# A minibinder for a Leptospiraceae PF09969 protein

The target is a PF09969 family protein from Leptospiraceae. Its binding site spans helices bearing both hydrophobic and charged side chains, together with neighbouring strands and loops.

Target sequence: MERKLWTYQEARKILPIVKEITEKYYSYVSELAVQLRDKILPENEMENKEEEIRKLILEWSSKIQEFGIEVKGLWLIDFDNGNGYYCWHLGEEDLLYEHGYEEGFAGRKQIDKDQKDGEHQ

The binder has 68 residues and meets this site with two helices and the loop between them.

Starting binder sequence: SDEENATLLSLYEAFLEMVTSIAAAFAAGATPKETGFTLEELERLKFILHIFGRIVRRRMRKAAARRQ

Folding the sequences together gives this model.
């Protein structure tokens, strides 16, 4: 099947849902990580908590991909727009960045939101 | 599984690049508005990165041991 291509406005409409899911999983992972930092645990308990984190990361990735969105890194998602990606990571309030297919996070550039908003029919 | 391990490694490497880029921006004088993170948030991400790195390394060691 051909992969989904996103317009800027489509990606922005789904972003609140994707953000909520990502924040929930970030909260779950952070809680376990704090326990690993703040408690002296037997090795098997430490490994069990790390296994829980592994499962949560894979589950998050799977849930995001169910929307037809590419997961490029932990808490980092890309909306394929046919020319490259609109890029969002946890902590960003809006869809602010884009990059080409051959570029990663470090190569992303800020979207001119006024121009993208003006592309409506 | 080997597919899951490849996914984990890919997610980890991109996360490492992201966290490193944010830390470098702060070192160069960027503000929290410019990076999108407070320094406290960056420290939390660094700690998650550390734990994720341990998880990935353990999975890779187990996979390598199976091949012997």
């Amino acid at each position: 099947m051909e992969r989904k291509l996103w317009t800027y406005q489509e990606a922005r409409k789904i972003l609140p849902i994707v953000k909520e899911i990502t924040e929930k999983y970030y909260s779950y992972v952070s809680e376990l990580a704090v326990q690993l930092r703040d408690k002296i645990l037997p090795e098997n308990e430490m490994e069990n908590k790390e296994e829980e984190i592994r499962k949560l990361i894979l589950e998050w990735s799977s849930k995001i991909q169910e929307f037809g969105i590419e997961v490029k890194g932990l808490w980092l998602i890309d909306f394929d727009n046919g020319n490259g990606y609109y890029c969002w990571h946890l902590g960003e309030e809006d869809l602010l960045y884009e990059h080409g297919y051959e570029e990663g996070f470090a190569g992303r550039k800020q979207i001119d939101k006024d121009q993208k908003d003006g592309e409506h029919q | 599984s080997d597919e899951e391990n490849a996914t984990l490694l890919s997610l980890y490497e991109a996360f490492l690049e992201m966290v490193t880029s944010i830390a470098a921006a702060f070192a160069a004088g960027a503000t929290p508005k410019e990076t999108g993170f407070t320094l406290e948030e960056l420290e939390r991400l660094k700690f998650i990165l550390h734990i994720f790195g341990r998880i990935v390394r353990r999975r890779m060691r187990k996979a390598a041991a199976r091949r012997q």

All structures and outcomes here are computational predictions, and none comes from an assay. Each mutant carries one binder edit and is compared with the reference, meaning the best design so far.

## p.Thr7Val

Binder Thr7, in helix 1, rests against target Leu58. Would valine here hurt how the binder sticks?

No, it is predicted to have no real effect, and the reference stays. Val7 only grazes Leu58, suggesting that this contact contributes little.

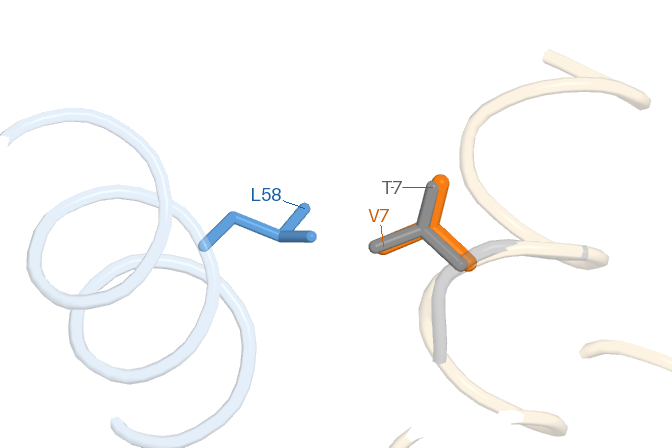
Binder edit p.Thr7Val, with the old side chain in gray, the new one in orange and target Leu58 in blue. Only one of the repeated predictions is pictured each time, with dashes for its possible hydrogen bonds; the text follows the consensus of the predictions, so the two can differ.

## p.Leu8Trp

Binder Leu8, in helix 1, lies against target Arg54 and Leu58. Is tryptophan deleterious to binding?

Yes, severely so in the prediction, and leucine stays. Trp8 keeps both partners and adds target Ile57. Other contacts shift, with binder Phe15 losing target Trp75 and binder Ile55 losing target Ile53. The bulky ring probably disturbs how the helices sit.

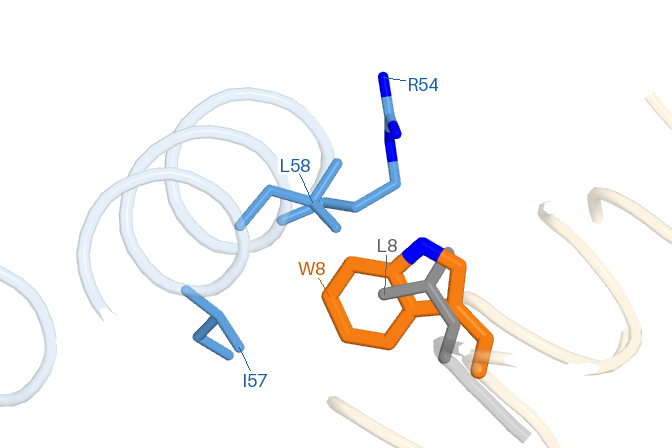
Binder edit p.Leu8Trp beside target Arg54, Ile57 and Leu58.

## p.Phe47Leu

Binder Phe47, in helix 2, contacts target Ala33 and Arg37. What verdict does leucine earn?

Favourable: predicted binding goes up, and this mutant becomes the reference. Leu47 keeps those partners and adds target Val34, while binder Arg44 now meets target Tyr26 and hydrogen-bonds to target Ser30. The smaller hydrophobic side chain may let helix 2 settle more snugly.

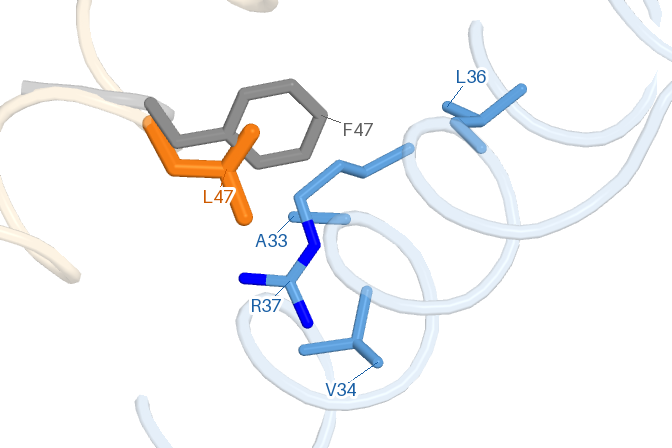
Binder edit p.Phe47Leu with target Ala33, Val34, Leu36 and Arg37.

## p.Arg59Gln

Binder Arg59, in helix 2, touches target Arg54, bringing positive charges together. Is glutamine harmful or helpful?

Neither, by the prediction, so arginine stays. Gln59 keeps the contact without the repulsion, and binder Leu11 gains target Val71. The charge clash presumably costs little.

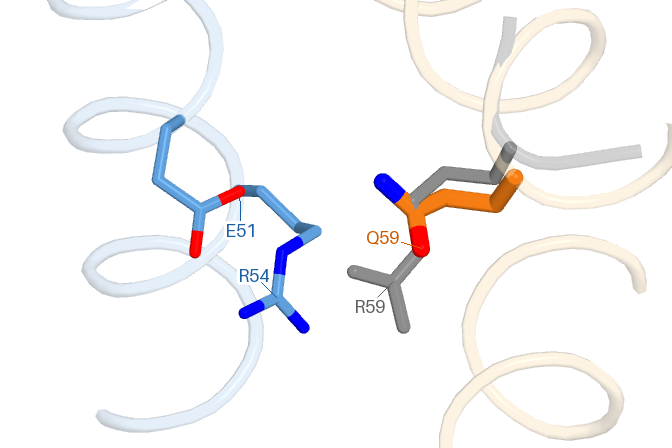
Binder edit p.Arg59Gln near target Glu51 and Arg54.

## p.Leu8Phe

Binder Leu8 still adjoins target Arg54 and Leu58. How does predicted affinity change with phenylalanine?

Predicted affinity falls, and leucine is retained. Like tryptophan, Phe8 adds target Ile57, and binder Arg59 also gains a salt bridge to target Glu51. Both rings add contacts yet fare worse, the larger more so, which suggests limited room here.

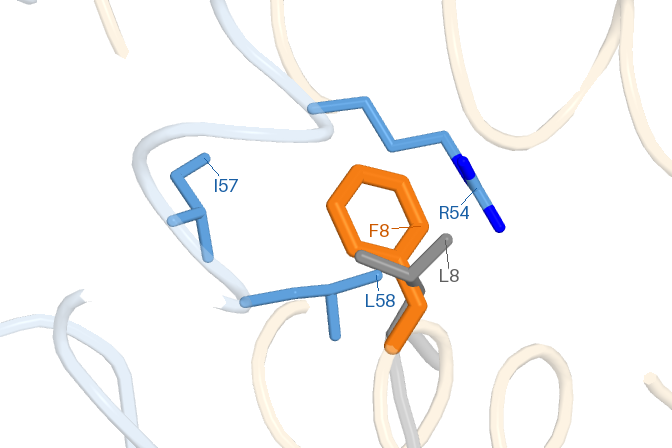
Binder edit p.Leu8Phe beside target Arg54, Ile57 and Leu58.

## p.Ile55Pro

Binder Ile55, in helix 2, nestles among target Glu50, Ile53 and Arg54. Would proline hurt binding?

Yes, it is predicted to hurt badly, and the edit is dropped. Pro55 merely brushes target Arg54, and the salt bridges from binder Glu4 to target Arg54 and from binder Arg58 to target Glu50 disappear. Lost hydrophobic packing is a likely cause, compounded by proline's tendency to distort helices.

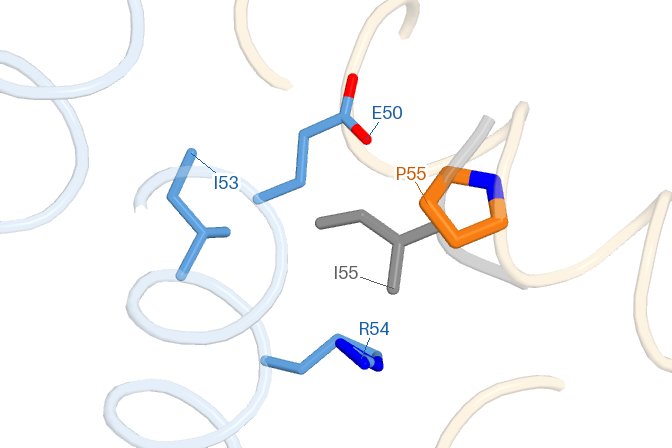
Binder edit p.Ile55Pro with target Glu50, Ile53 and Arg54.

## p.Ser10Asp

Binder Ser10, in helix 1, only just reaches target Lys72. Is aspartate deleterious?

No, it is computed to be neutral, and serine stays. Asp10 makes similarly faint contact with Lys72, so the opposite charges probably sit too far apart to pair usefully.

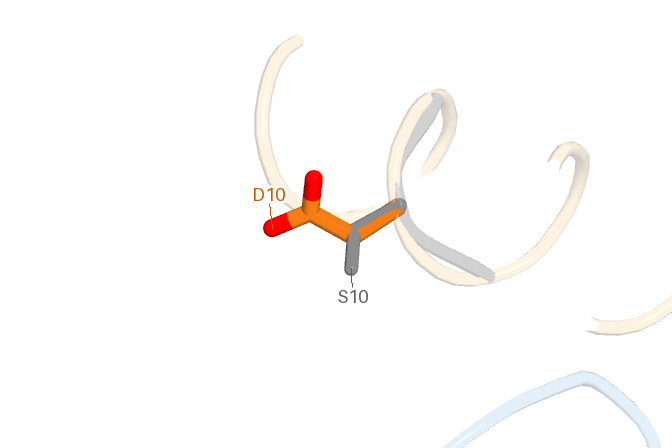
Binder edit p.Ser10Asp, with no target residue near enough to be drawn.

## p.Arg44Asn

Binder Arg44, in helix 2, touches target Tyr26, Ser30 and Val34, hydrogen-bonds to that serine, and lies near the like-charged target Arg37. What is the verdict on asparagine?

Neutral: predicted binding is flat, and the reference stands. Asn44 trades those contacts for a hydrogen bond to Tyr26. That bond and the relief of repulsion may offset the lost packing.

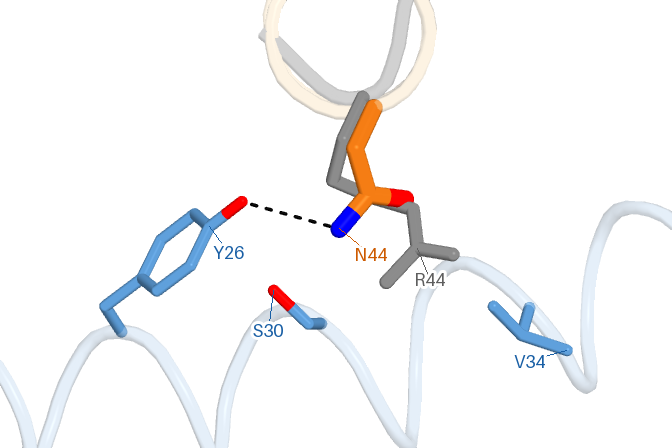
Binder edit p.Arg44Asn near target Tyr26, Ser30 and Val34.

## p.Phe15Ile

Binder Phe15, in helix 1, leans on the target loop residues Leu74 and Trp75. Is isoleucine harmful or helpful?

Very harmful, according to the prediction, so phenylalanine stays. Ile15 keeps Leu74 but loses Trp75. Binder Leu11 also loses its backbone hydrogen bond to target Leu74, and binder Met18 parts from target His89. An aromatic ring's reach seems necessary to seat helix 1 against this loop.

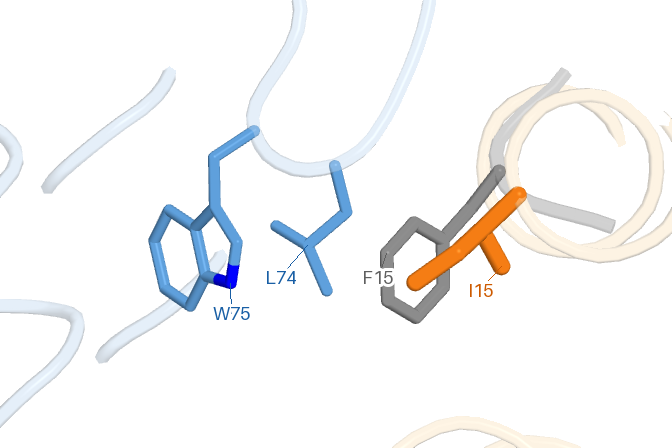
Binder edit p.Phe15Ile beside target Leu74 and Trp75.

## p.Ile51Asp

Binder Ile51, in helix 2, sits against target Ala33 and Leu36. What happens to predicted affinity with aspartate?

Predicted affinity falls sharply, and the edit is discarded. The mutant cannot be placed reliably on the target, so its contacts are unknown. Burying a charge against nonpolar side chains is a plausible cause, since aspartate must shed its surrounding water.

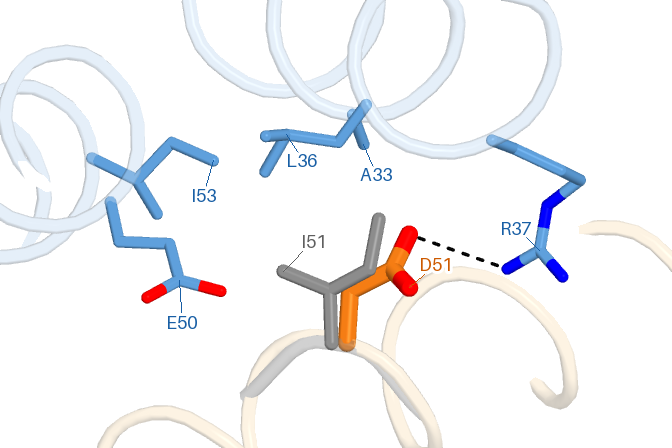
Binder edit p.Ile51Asp with target Ala33, Leu36, Arg37, Glu50 and Ile53.

## p.Ile55Tyr

Binder Ile55 fills the space by target Glu50, Ile53 and Arg54. Would tyrosine weaken the binder's hold?

Yes, a large loss is predicted, and isoleucine stays. Tyr55 keeps target Glu50 and Arg54 and hydrogen-bonds to target Glu51 but, like proline, loses Ile53. A new polar bond apparently cannot replace a close hydrophobic fit.

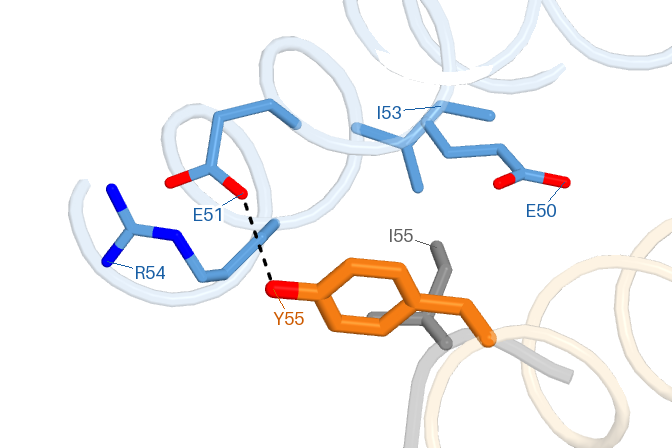
Binder edit p.Ile55Tyr among target Glu50, Glu51, Ile53 and Arg54.

## p.Arg44Leu

Binder Arg44 stretches across target Tyr26, Ser30 and Val34. Is leucine deleterious here?

No, it is neutral in the prediction, and arginine remains. Leu44 touches just Ser30, giving up the hydrogen bond but escaping the charge of target Arg37. Together with asparagine, this points to a tolerant position.

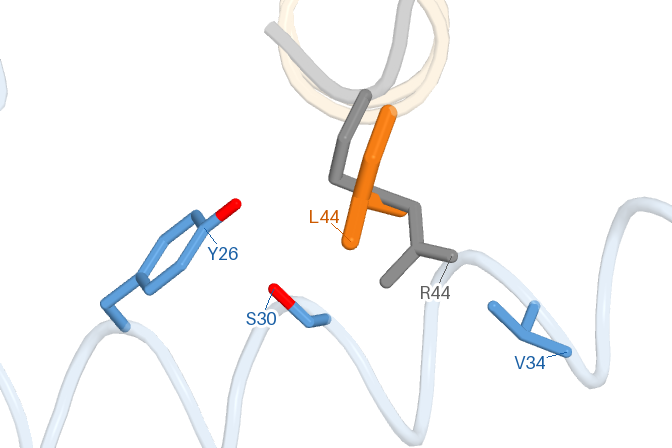
Binder edit p.Arg44Leu near target Tyr26, Ser30 and Val34.

## p.Phe37Val

Binder Phe37, in the connecting loop, rests on target His89. What verdict does valine receive?

Favourable: predicted binding goes up, and this mutant is the new reference. Val37 only skims target His89 and Leu90, but binder Thr35 gains a backbone hydrogen bond to His89, and binder Met18 reaches target Leu76. Removing the ring may give these neighbours room to fit better.

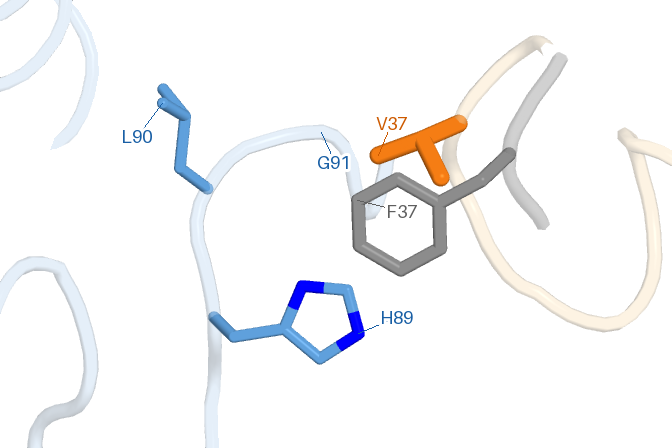
Binder edit p.Phe37Val beside target His89, Leu90 and Gly91.

## p.Ser21Arg

Binder Ser21, in helix 1, touches target Phe105. Is arginine harmful or helpful?

Neither, as modelled, and serine stays. Arg21 extends the contact to target Ala106, but restraining a long, flexible side chain may cancel any gain.

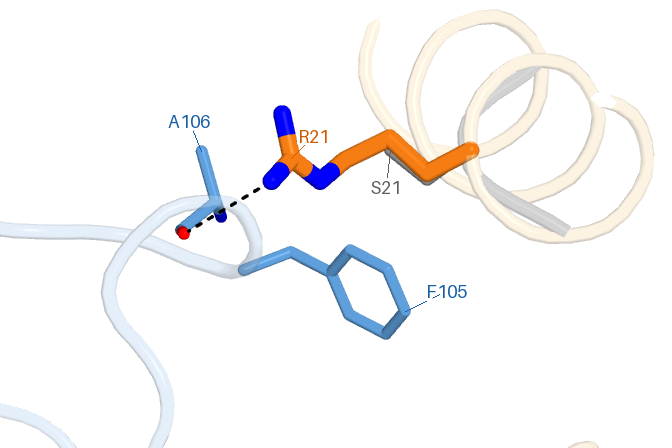
Binder edit p.Ser21Arg with target Phe105 and Ala106.

## p.Arg59Gln alongside Val37

Binder Arg59 still abuts the positively charged target Arg54. How does predicted affinity respond to glutamine in the current reference?

Predicted affinity holds steady, and the edit is not kept. Gln59 preserves the contact, and binder Thr7 picks up target Leu58. Again, the repulsion appears minor.

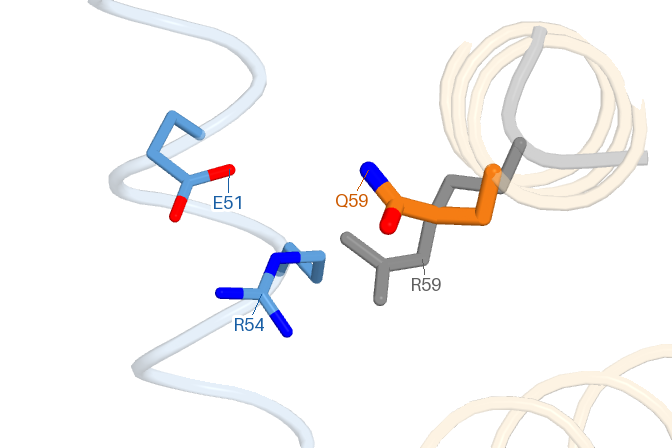
Binder edit p.Arg59Gln beside target Glu51 and Arg54.

## p.Phe15Tyr

Binder Phe15 spans target Leu74 and Trp75. Would tyrosine hurt binding?

No, no real effect is expected, and the reference is unchanged. Tyr15 keeps both partners, unlike isoleucine, supporting the inference that the aromatic ring is what matters.

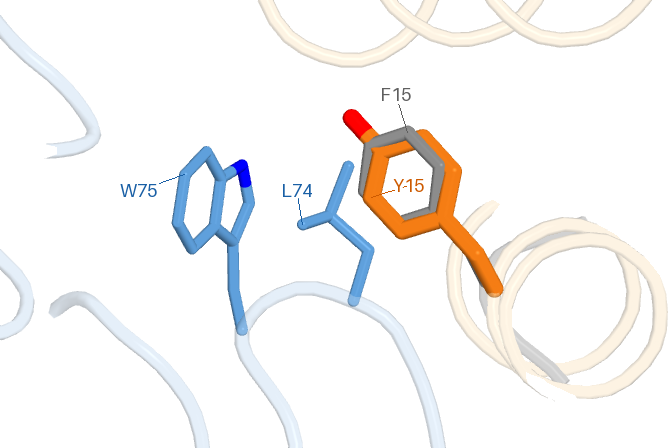
Binder edit p.Phe15Tyr with target Leu74 and Trp75.

## p.Phe52Leu

Binder Phe52, in helix 2, contacts target Ile57 and Leu74. Is leucine deleterious?

No, it is predicted to be neutral, and phenylalanine stays. Leu52 holds Ile57 but loses Leu74, while binder Thr7 gains target Leu58. A smaller hydrophobic side chain seems sufficient.

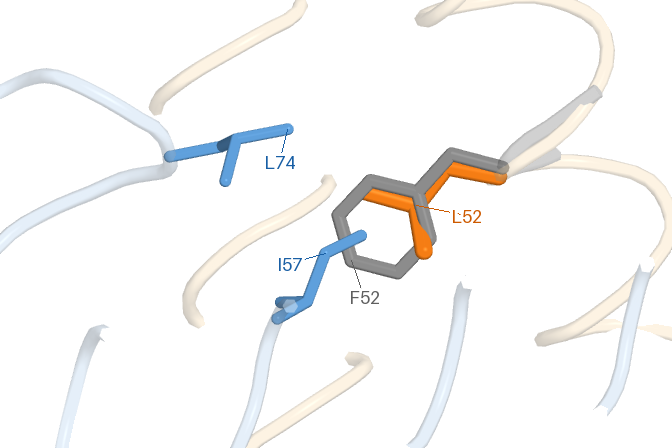
Binder edit p.Phe52Leu near target Ile57 and Leu74.

## p.Glu17Met

Binder Glu17, in helix 1, makes glancing contact with target Gly104, Phe105 and Ala106. What is the verdict on methionine?

Neutral: predicted binding is flat, and glutamate remains. Met17 finds no consistent partner, probably because it lies at the edge of the interface.

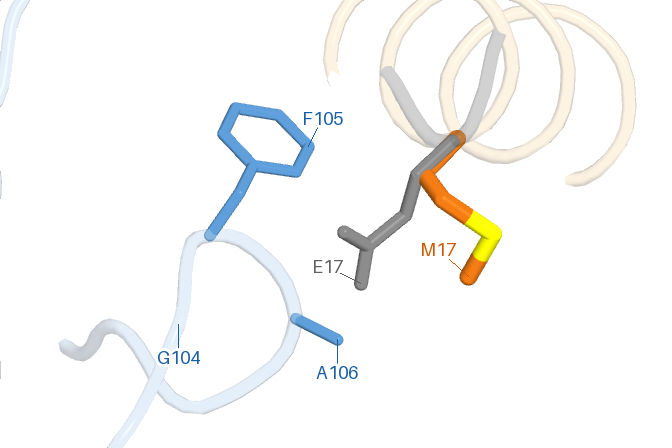
Binder edit p.Glu17Met with target Gly104, Phe105 and Ala106.

## The design with p.Phe37Val and p.Phe47Leu

The best design overall carries these two edits and is predicted to bind far better than the start, with a confidently modelled interface.

Final binder sequence: SDEENATLLSLYEAFLEMVTSIAAAFAAGATPKETGVTLEELERLKLILHIFGRIVRRRMRKAAARRQ

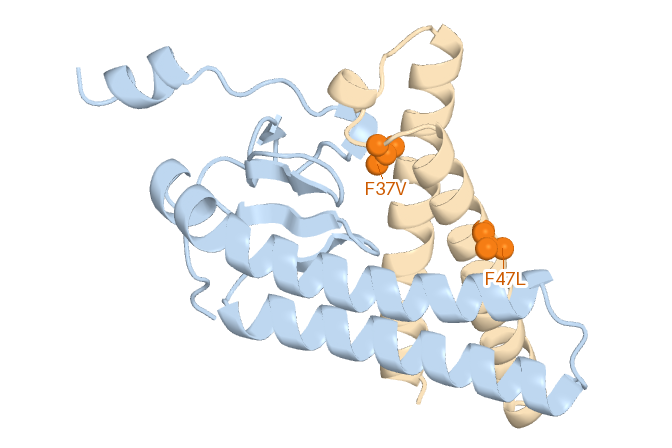
The whole final complex, with the target pale blue, the binder pale orange and the changed binder side chains, Val37 and Leu47, as orange spheres.

## What this target wants from a binder

The predictions favour hydrophobic side chains of well-matched size. Binder Leu8, Ile51 and Ile55 appear to carry the interface along the target's helices, where aliphatic residues fare best among those tried. Binder position 15 favours an aromatic ring, phenylalanine or tyrosine, against target Leu74 and Trp75. At binder positions 37 and 47, valine and leucine respectively outperform phenylalanine, apparently by letting neighbours engage.

Around this core, the modelled binder makes backbone hydrogen bonds from Leu11 to target Leu74 and from Thr35 to target His89. Salt bridges join binder Glu4 to target Arg54, binder Arg54 to target Glu50, and binder Arg58 to target Glu47 and Glu50, though no mutant tests these residues directly. The edits tried at binder positions 7, 10, 17, 21, 44, 52 and 59 make little predicted difference.

The predictions argue against aromatic bulk at binder position 8, loss of the ring at 15, a negative charge at 51, and proline or tyrosine at 55, even where the replacement adds new contacts.